# Shaping a minibinder against a clostridial DUF2577 protein

The target is a DUF2577 domain-containing protein from Clostridia: MSSSLGEVIKKMAVGANDANAPTSVLFGTVTSVEPLEITVEQKLKLTKEFLVLTKNVKDYTVDVTMDWSTEKTSLNANHNHTADVNSNISVSSDISPNDNNQKITNNVTGEIGVSVKQKDINLTHKHSINGTKSITVHNALKINDNVILIQQQGGNNFVVLDKF

The starting binder has 89 residues: DPDEERKRVLMELAGELLRELAKMREEMPEKVKSPEARRELEEYLNKAEQAVDDMRAYIARGNYRMLSLALQVFVYYVRKFFRLFRRAQ

The predicted pose of the binder on its target:
């Protein structure tokens, strides 16, 4: 004989009862993200009404303290210089007269070479990363993620503990 | 075999749940005229029926812990159904 719906529910609950069952650990797979749906034991579908998400399965922001430097790098700097050059030239010649007292013409020619050098410029450097920085950890659930759930006894809530 | 008898009794009860949902599905449009409310009520019935299908699969496997969880999902959607059904009349 069929009973009213409430009586059938009570009979089903008694027949399914495991009165001393502790907190359950369950395994599920994300089968939808919007709306969120996790399939437990390959069939039972839990929507967000039944789910409590931990930080391990959400995007979250955390402050981190860092103390390191980047690898060495260098600047590329094109530039020009001007230079003023001063130089002195000394010329001597030695002419000895003879007995005839004739006019002597002395032509002297020469060349001056000039070199200008610049010192090396060192443009290598590092950058420091110090102090507290804020980062975002992208842990939100995606389709086909495998999750561990814990059922909270006495309620309809399943805690989504972590991915694995 | 006591376990096979338990499965048989539970499977018969799952059939009774489906019959009760069929009665609810037939009565609902007679009493609720709002198209928005009808759509929501129909969705709750669909989810309750899926939960019974899950129960039947777990009964067949002898997984009574998961049967109990699927029943909780069923009860949740039946309660949502009746709450809206009362308000929408």
């Amino acid at each position: 004989m069929s009973s009213s719906l409430g009586e059938v529910i009570k009979k089903m609950a008694v027949g399914a009862n495991d009165a001393n069952a502790p907190t359950s650990v369950l395994f599920g797979t994300v089968t939808s993200v919007e709306p969120l749906e996790i399939t437990v034991e390959q069939k039972l579908k839990l929507t967000k009404e039944f789910l409590v998400l931990t930080k391990n399965v959400k995007d979250y922001t955390v402050d981190v303290t860092m103390d390191w430097s980047t690898e060495k790098t260098s600047l590329n700097a094109n530039h020009n210089h001007t230079a003023d050059v001063n130089s002195n030239i000394s010329v001597s010649s030695d002419i000895s007269p003879n007995d005839n007292n004739q006019k002597i013409t002395n032509n002297v020619t020469g060349e001056i070479g000039v070199s200008v050098k610049q010192k090396d410029i060192n443009l290598t450097h590092k950058h420091s990363i110090n102090g507290t920085k804020s980062i975002t950890v992208h842990n939100a659930l995606k389709i086909n993620d495998n999750v561990i759930l814990i059922q909270q006894q006495g309620g309809n809530n399943f805690v989504v503990l972590d991915k694995f | 075999d006591p376990d096979e008898e338990r499965k048989r009794v539970l499977m018969e009860l799952a059939g009774e749940l489906l019959r009760e949902l069929a009665k609810m599905r037939e009565e609902m449009p007679e009493k609720v005229k709002s198209p928005e409310a009808r759509r929501e009520l129909e969705e709750y019935l669909n989810k309750a029926e899926q939960a019974v299908d899950d129960m039947r699969a777990y009964i067949a496997r002898g997984n009574y812990r998961m049967l109990s969880l699927a029943l909780q999902v069923f009860v949740y959607y039946v309660r949502k159904f009746f709450r809206l059904f009362r308000r929408a009349q």

The site has two main parts. A target helix presents Leu5, Val8, Ile9, Met12 and Ala16 to binder helices 1 and 3. Target strands present Leu26, Val40, Lys43, Leu44 and Phe158, with Phe50 nearby, to binder helices 2 and 3.

All structures here, and all verdicts on whether binding rises, falls or holds, are computed rather than measured. Each variant is built on and compared with the running best, initially the starting binder.

## p.Ser68Glu and p.Tyr76Phe

In binder helix 3, Ser68 grazes target Ala16, and Tyr76 rests against target Glu49 and Phe50. Are these substitutions deleterious to binding?

Prediction: No, they are about neutral, and the running best stands.

Both new residues keep the old contacts, suggesting that the tyrosine hydroxyl adds little.

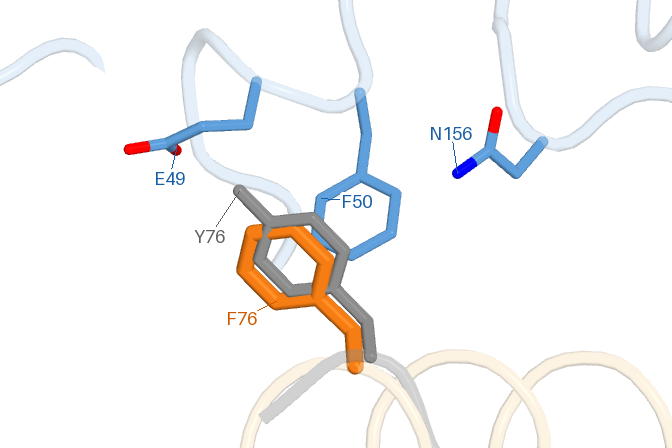
Binder p.Tyr76Phe, with the old side chain gray, the new one orange, and target Glu49, Phe50 and Asn156 blue. Dashes in these pictures mark polar contacts in a single prediction; the text goes by what most predictions agree on, which may be fewer bonds.

## p.Leu69Ile

Binder Leu69, in helix 3, lies against target Leu26 and Phe158. Does binding go down with isoleucine here?

Prediction: No, it goes up, and this variant becomes the running best.

Ile69 keeps both partners and adds target Leu44 and Gln151. Branching nearer the backbone may fit this largely hydrophobic patch better. Elsewhere, binder Arg61 and Tyr77 gain hydrogen bonds to the target's Glu41 backbone and Glu49, respectively, while binder Arg65 and Val73 lose contacts.

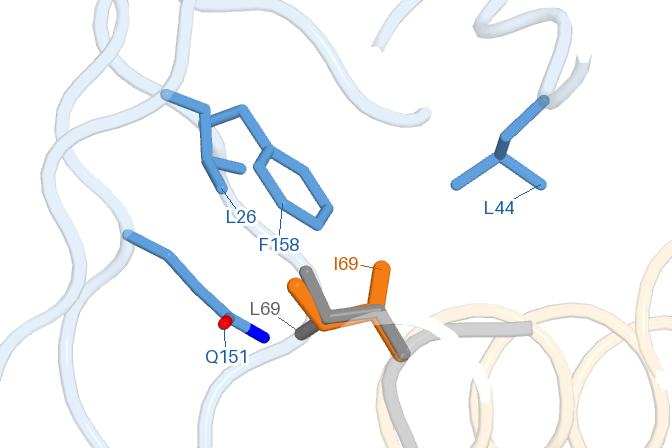
Binder p.Leu69Ile with target Leu26, Leu44, Gln151 and Phe158.

## p.Ala57Thr and p.Leu71His

Binder Ala57, in helix 2, touches target Lys43, while binder Leu71, in helix 3, meets target Met12 and Ala13. Is the pair of substitutions tolerated without loss of affinity?

Prediction: Yes, and affinity even improves. Both are carried forward.

Thr57 still touches target Lys43. His71 keeps leucine's partners, settles against target Ile9 and hydrogen-bonds to its backbone. That may outweigh packing lost by binder Leu10, Leu13 and Phe74, although neither substitution can be credited alone.

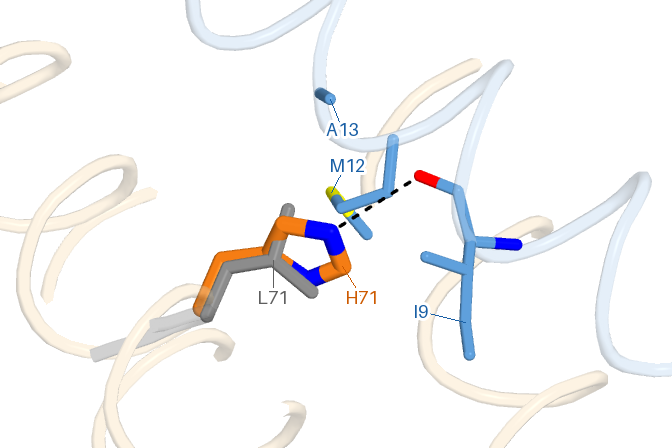
Binder p.Leu71His with target Ile9, Met12 and Ala13.

## p.Ser68Thr

Binder Ser68 only brushes target Ala16. Could threonine cost the binder some of its grip?

Prediction: No, the grip stays much as before, and serine remains.

Thr68 hydrogen-bonds to the backbone of target Ala16, and binder Met24 reaches target Leu5. The new bond may simply replace one to water.

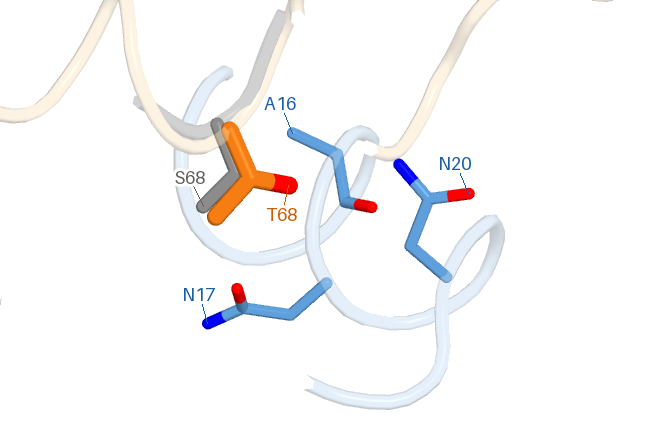
Binder p.Ser68Thr with target Ala16, Asn17 and Asn20.

## p.Ile69Phe

Binder Ile69 sits among target Leu26, Leu44, Gln151 and Phe158. Is an aromatic ring here deleterious to binding?

Prediction: Yes, it is deleterious, so isoleucine stays.

Phe69 trades target Leu26 and Gln151 for Leu46, Phe50 and Asn156. Binder Met66 loses target Val40, and binder Tyr77 loses its bond to target Glu49. The ring is probably too bulky to sit where isoleucine does.

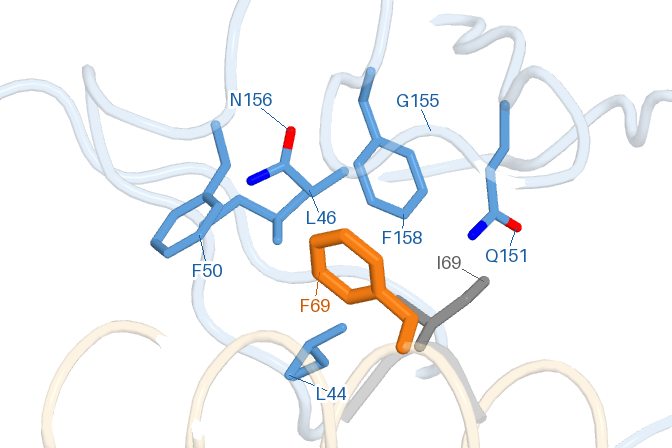
Binder p.Ile69Phe with target Leu44, Leu46, Phe50, Gln151, Asn156 and Phe158.

## p.Met55Gln and p.Thr57Ile

In binder helix 2, Met55 leans on target Met12 and Thr57 on target Lys43. Does binding fall after these substitutions?

Prediction: Yes, it falls, and neither is kept.

Gln55 scarcely reaches target Met12, Ile57 stays against target Lys43, and binder Asp54 loses target Leu44. A polar amide is plausibly a poor partner for methionine, but the isoleucine may share the blame.

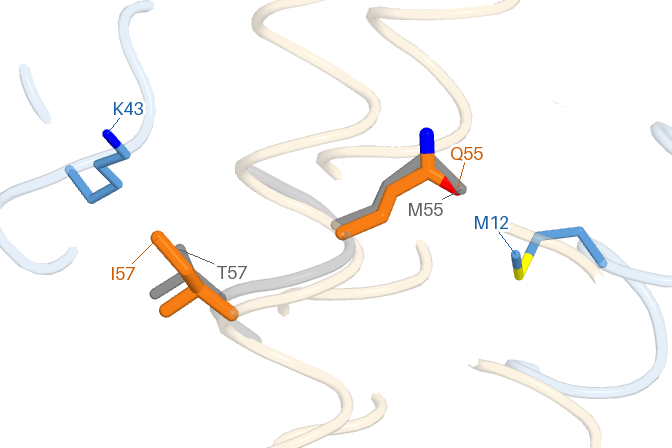
Binder p.Thr57Ile and p.Met55Gln with target Met12 and Lys43.

## p.Leu67Val

Binder Leu67, in helix 3, contacts target Met12 and Ala16. Is the shorter valine tolerated without loss of affinity?

Prediction: Yes, affinity even rises, giving a new running best.

Val67 retains only target Ala16, but binder Ser68 now also rests on that alanine, and binder Leu13 regains target Val8. A smaller side chain may let the surrounding helices seat more closely.

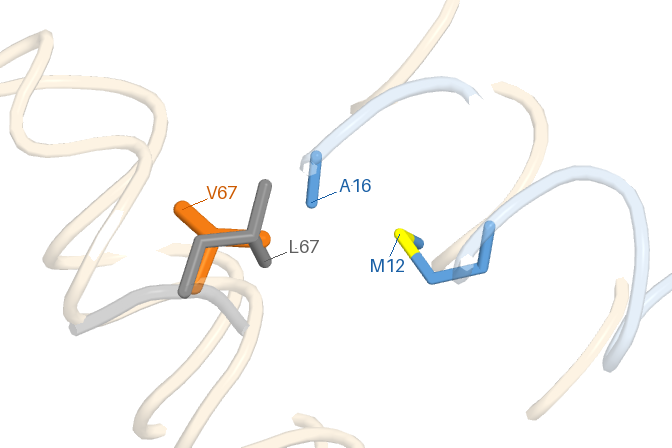
Binder p.Leu67Val with target Met12 and Ala16.

## p.Tyr58Phe and p.Val73Ile

Binder Tyr58, in helix 2, hydrogen-bonds to the backbone of target Val40, Glu41 and Leu44 and lies against the latter two. Binder Val73, in helix 3, touches target Phe50. Could these substitutions loosen the grip?

Prediction: No, the grip tightens, and both join the running best.

Phe58 gives up the hydrogen bonds but covers target Glu41, Lys43 and Leu44, while Ile73 spans target Leu44 and Phe50. Better nonpolar packing is the likely reason, with each substitution's share unknown.

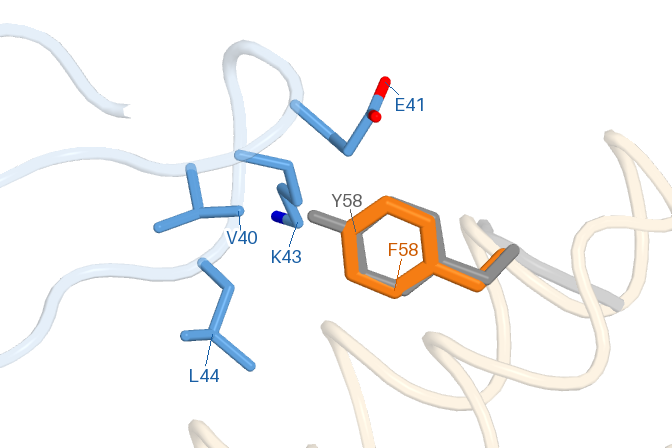
Binder p.Tyr58Phe with target Val40, Glu41, Lys43 and Leu44.

## p.Ala51Ser and p.Gln72Asn

Binder Ala51, in helix 2, has no lasting target contact. Binder Gln72, in helix 3, hydrogen-bonds to target Gln151. Is changing both deleterious to binding?

Prediction: No, it is roughly neutral, and neither change is adopted.

Ser51 also lacks a steady partner, while the shorter Asn72 loses the bond and just skims target Asn156. That bond appears dispensable.

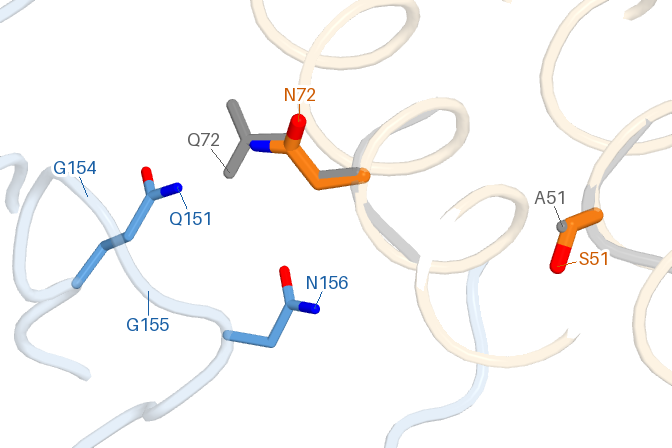
Binder p.Gln72Asn and p.Ala51Ser with target Gln151, Gly154, Gly155 and Asn156.

## p.Gln72Asn

Binder Gln72 still bonds to target Gln151 in the running best. Does binding drop when this residue alone is shortened?

Prediction: No, it stays about level, and glutamine remains.

Asn72 grazes target Gly155, and binder Ile69 slips off target Leu26. This suggests that the serine in the previous variant hides no real penalty.

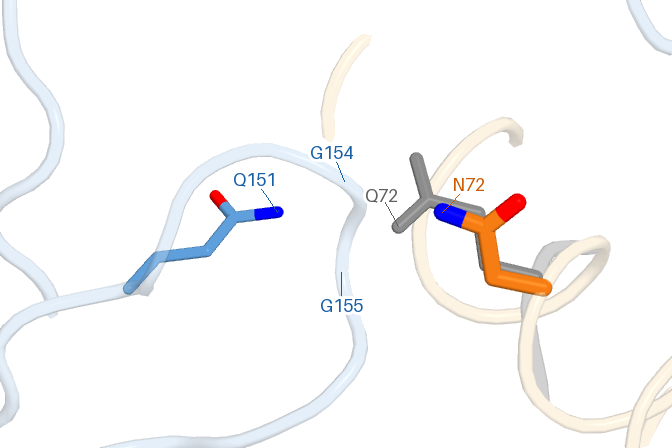
Binder p.Gln72Asn with target Gln151, Gly154 and Gly155.

## p.Ala60Arg

Binder Ala60, in helix 2, has no stable partner on the target. Is arginine tolerated without loss of affinity?

Prediction: Yes, with affinity essentially unchanged. The running best stands.

Arg60 finds no partner either, so its charge probably faces solvent.

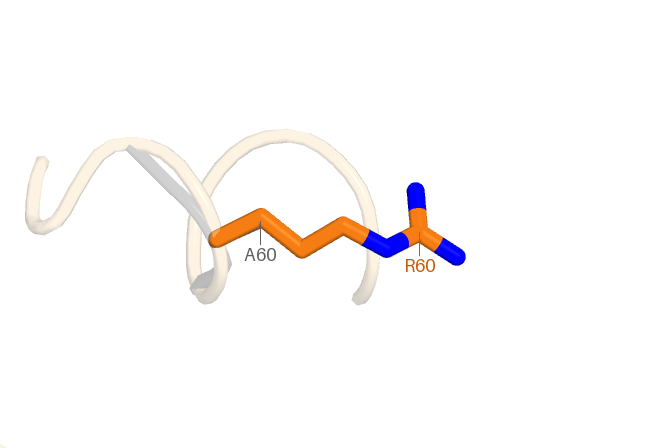
Binder p.Ala60Arg, with no target residue near enough to draw.

## p.Tyr64Phe and p.Gln72Asn

In binder helix 3, Tyr64 lightly touches target Ala16, and Gln72 bonds to target Gln151. Could replacing both cost some grip?

Prediction: No, the grip is about the same, and neither substitution is retained.

Phe64 and Asn72 merely brush target Ala16 and Asn156, respectively. Binder Tyr77 loses its hydrogen bond to target Glu49, which also seems to matter little.

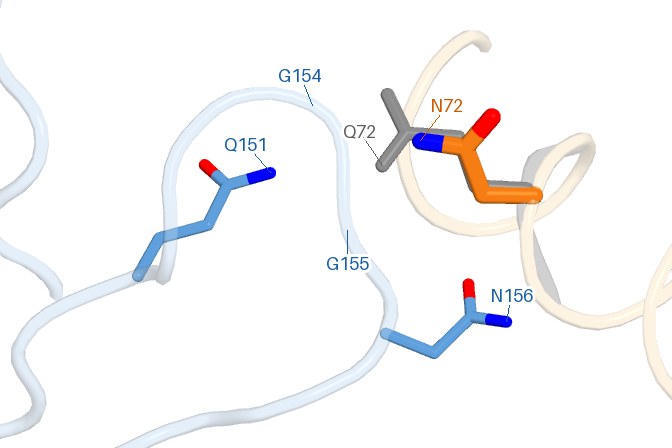
Binder p.Gln72Asn with target Gln151, Gly154, Gly155 and Asn156.

## p.Phe58Leu

Binder Phe58 lies across target Glu41, Lys43 and Leu44. Is leucine deleterious to binding?

Prediction: Yes, it is, and phenylalanine stays.

Leu58 hardly reaches target Lys43, and binder Asp53 loses its salt bridge to that lysine, among other shifts. Hydrophobicity alone seems insufficient: this surface probably needs the reach and flat face of a ring.

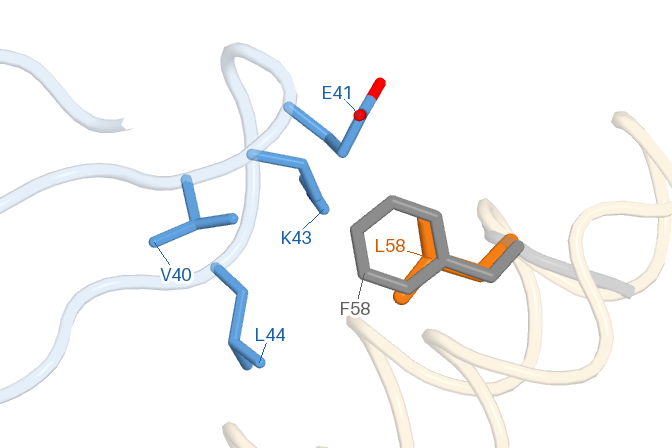
Binder p.Phe58Leu with target Val40, Glu41, Lys43 and Leu44.

## p.Tyr64Phe

Binder Tyr64 makes glancing contact with target Ala16. Does binding go down when only its hydroxyl is removed?

Prediction: No, it holds about level, and tyrosine remains.

Phe64 touches that alanine just as lightly, consistent with a peripheral position.

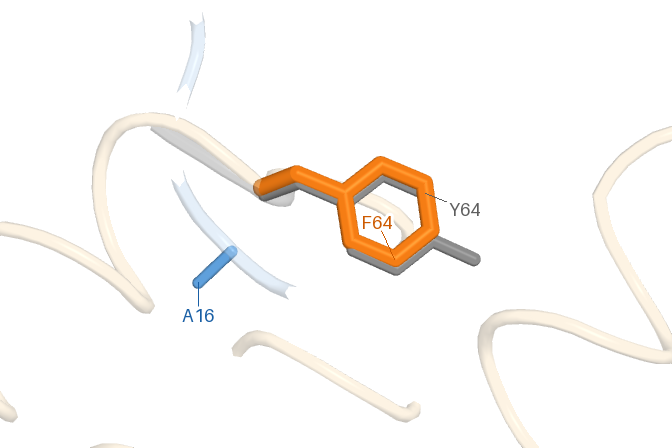
Binder p.Tyr64Phe with target Ala16.

## p.Tyr64Phe and p.Ser68Thr

Binder Tyr64 and Ser68 both skim target Ala16. Are the substitutions tolerated together without loss of affinity?

Prediction: Yes, with affinity about unchanged. Neither is carried forward.

Phe64 stays marginal, and Thr68 again bonds to the backbone of target Ala16. As when they are made separately, these changes seem too peripheral to matter.

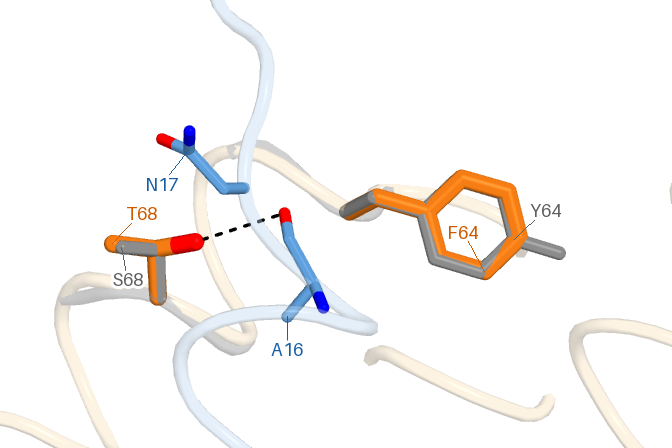
Binder p.Ser68Thr and p.Tyr64Phe with target Ala16 and Asn17.

## p.His71Tyr

Binder His71 nestles against target Ile9, Met12 and Ala13 and hydrogen-bonds to the Ile9 backbone. Could tyrosine cost the binder some grip?

Prediction: Yes, the grip loosens, so histidine stays.

Tyr71 keeps the bond and still meets target Met12 and Ala13, but its packing against Ile9 disappears. Binder Val67 also loses target Ala16. The larger ring probably fits this helix less snugly.

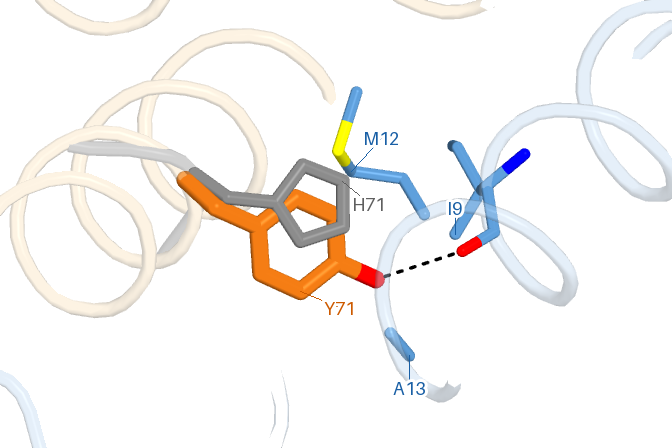
Binder p.His71Tyr with target Ile9, Met12 and Ala13.

## p.Phe58Tyr and p.His71Gln

Binder Phe58 covers target Glu41, Lys43 and Leu44, while binder His71 engages target Ile9, Met12 and Ala13. Are these substitutions deleterious to binding?

Prediction: Yes, together they are, and the running best stands.

Tyr58 restores its backbone hydrogen bonds but leaves target Lys43. Gln71 bonds to the backbone of target Ile9 and Ala13 but no longer packs against Ile9, and binder Glu20 loses a bond to target Ser2. The added polar contacts apparently fail to repay the lost packing, though the two substitutions' effects cannot be separated.

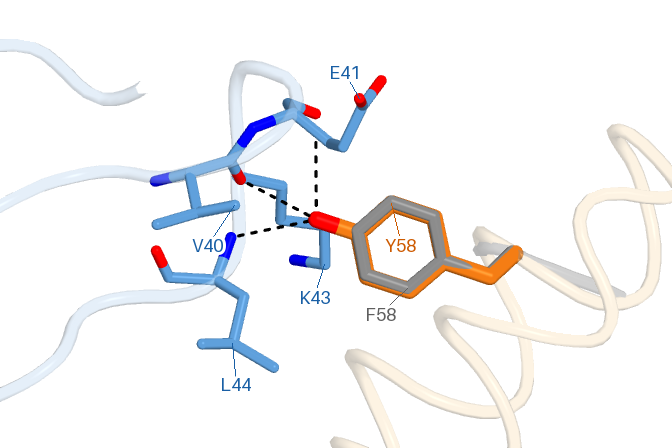
Binder p.Phe58Tyr with target Val40, Glu41, Lys43 and Leu44.

## What this target wants

The overall best design carries p.Ala57Thr, p.Tyr58Phe, p.Leu67Val, p.Leu69Ile, p.Leu71His and p.Val73Ile: DPDEERKRVLMELAGELLRELAKMREEMPEKVKSPEARRELEEYLNKAEQAVDDMRTFIARGNYRMVSIAHQIFVYYVRKFFRLFRRAQ

It is predicted to bind far better than the starting binder, and its interface is modelled with confidence.

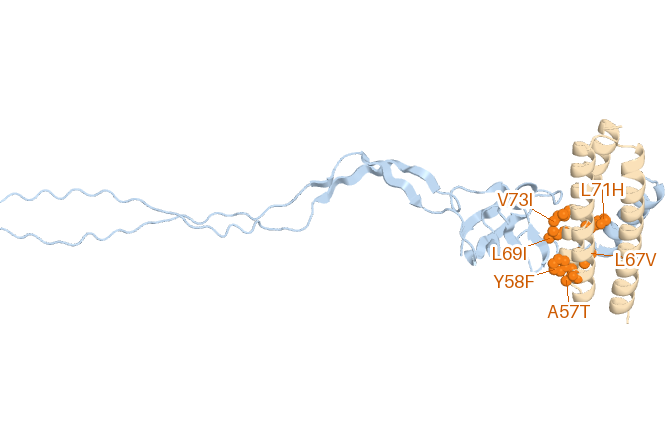
The whole final complex, with the target pale blue, the binder pale orange and side chains that differ from the start as orange spheres.

Against the target's strands, the predictions favor a flat aromatic ring at binder position 58 and a compact, branched isoleucine at 69. Binder Phe58 is favored in combination with Ile73, which spans target Leu44 and Phe50.

Against the target's helix, they favor a small valine at binder position 67 and histidine at 71, the only residue tried there that both packs against target Ile9 and bonds to its backbone. Binder Thr57 arrives with His71, so its own worth is unknown.

The modelled interface also rests on binder Met55 beside target Met12, on binder Asp53 and Asp54 pairing with target Lys43, and on binder Leu13, Leu17 and Phe74 along the target helix. None of these is tested alone. The substitutions tried at binder positions 51, 60, 64, 68, 72 and 76 make little predicted difference.

The predictions argue against leucine at binder position 58, phenylalanine at 69, tyrosine at 71, and the pairs Gln55 with Ile57 and Tyr58 with Gln71. Overall, they favor side chains that fit closely over extra bulk or extra hydrogen bonds.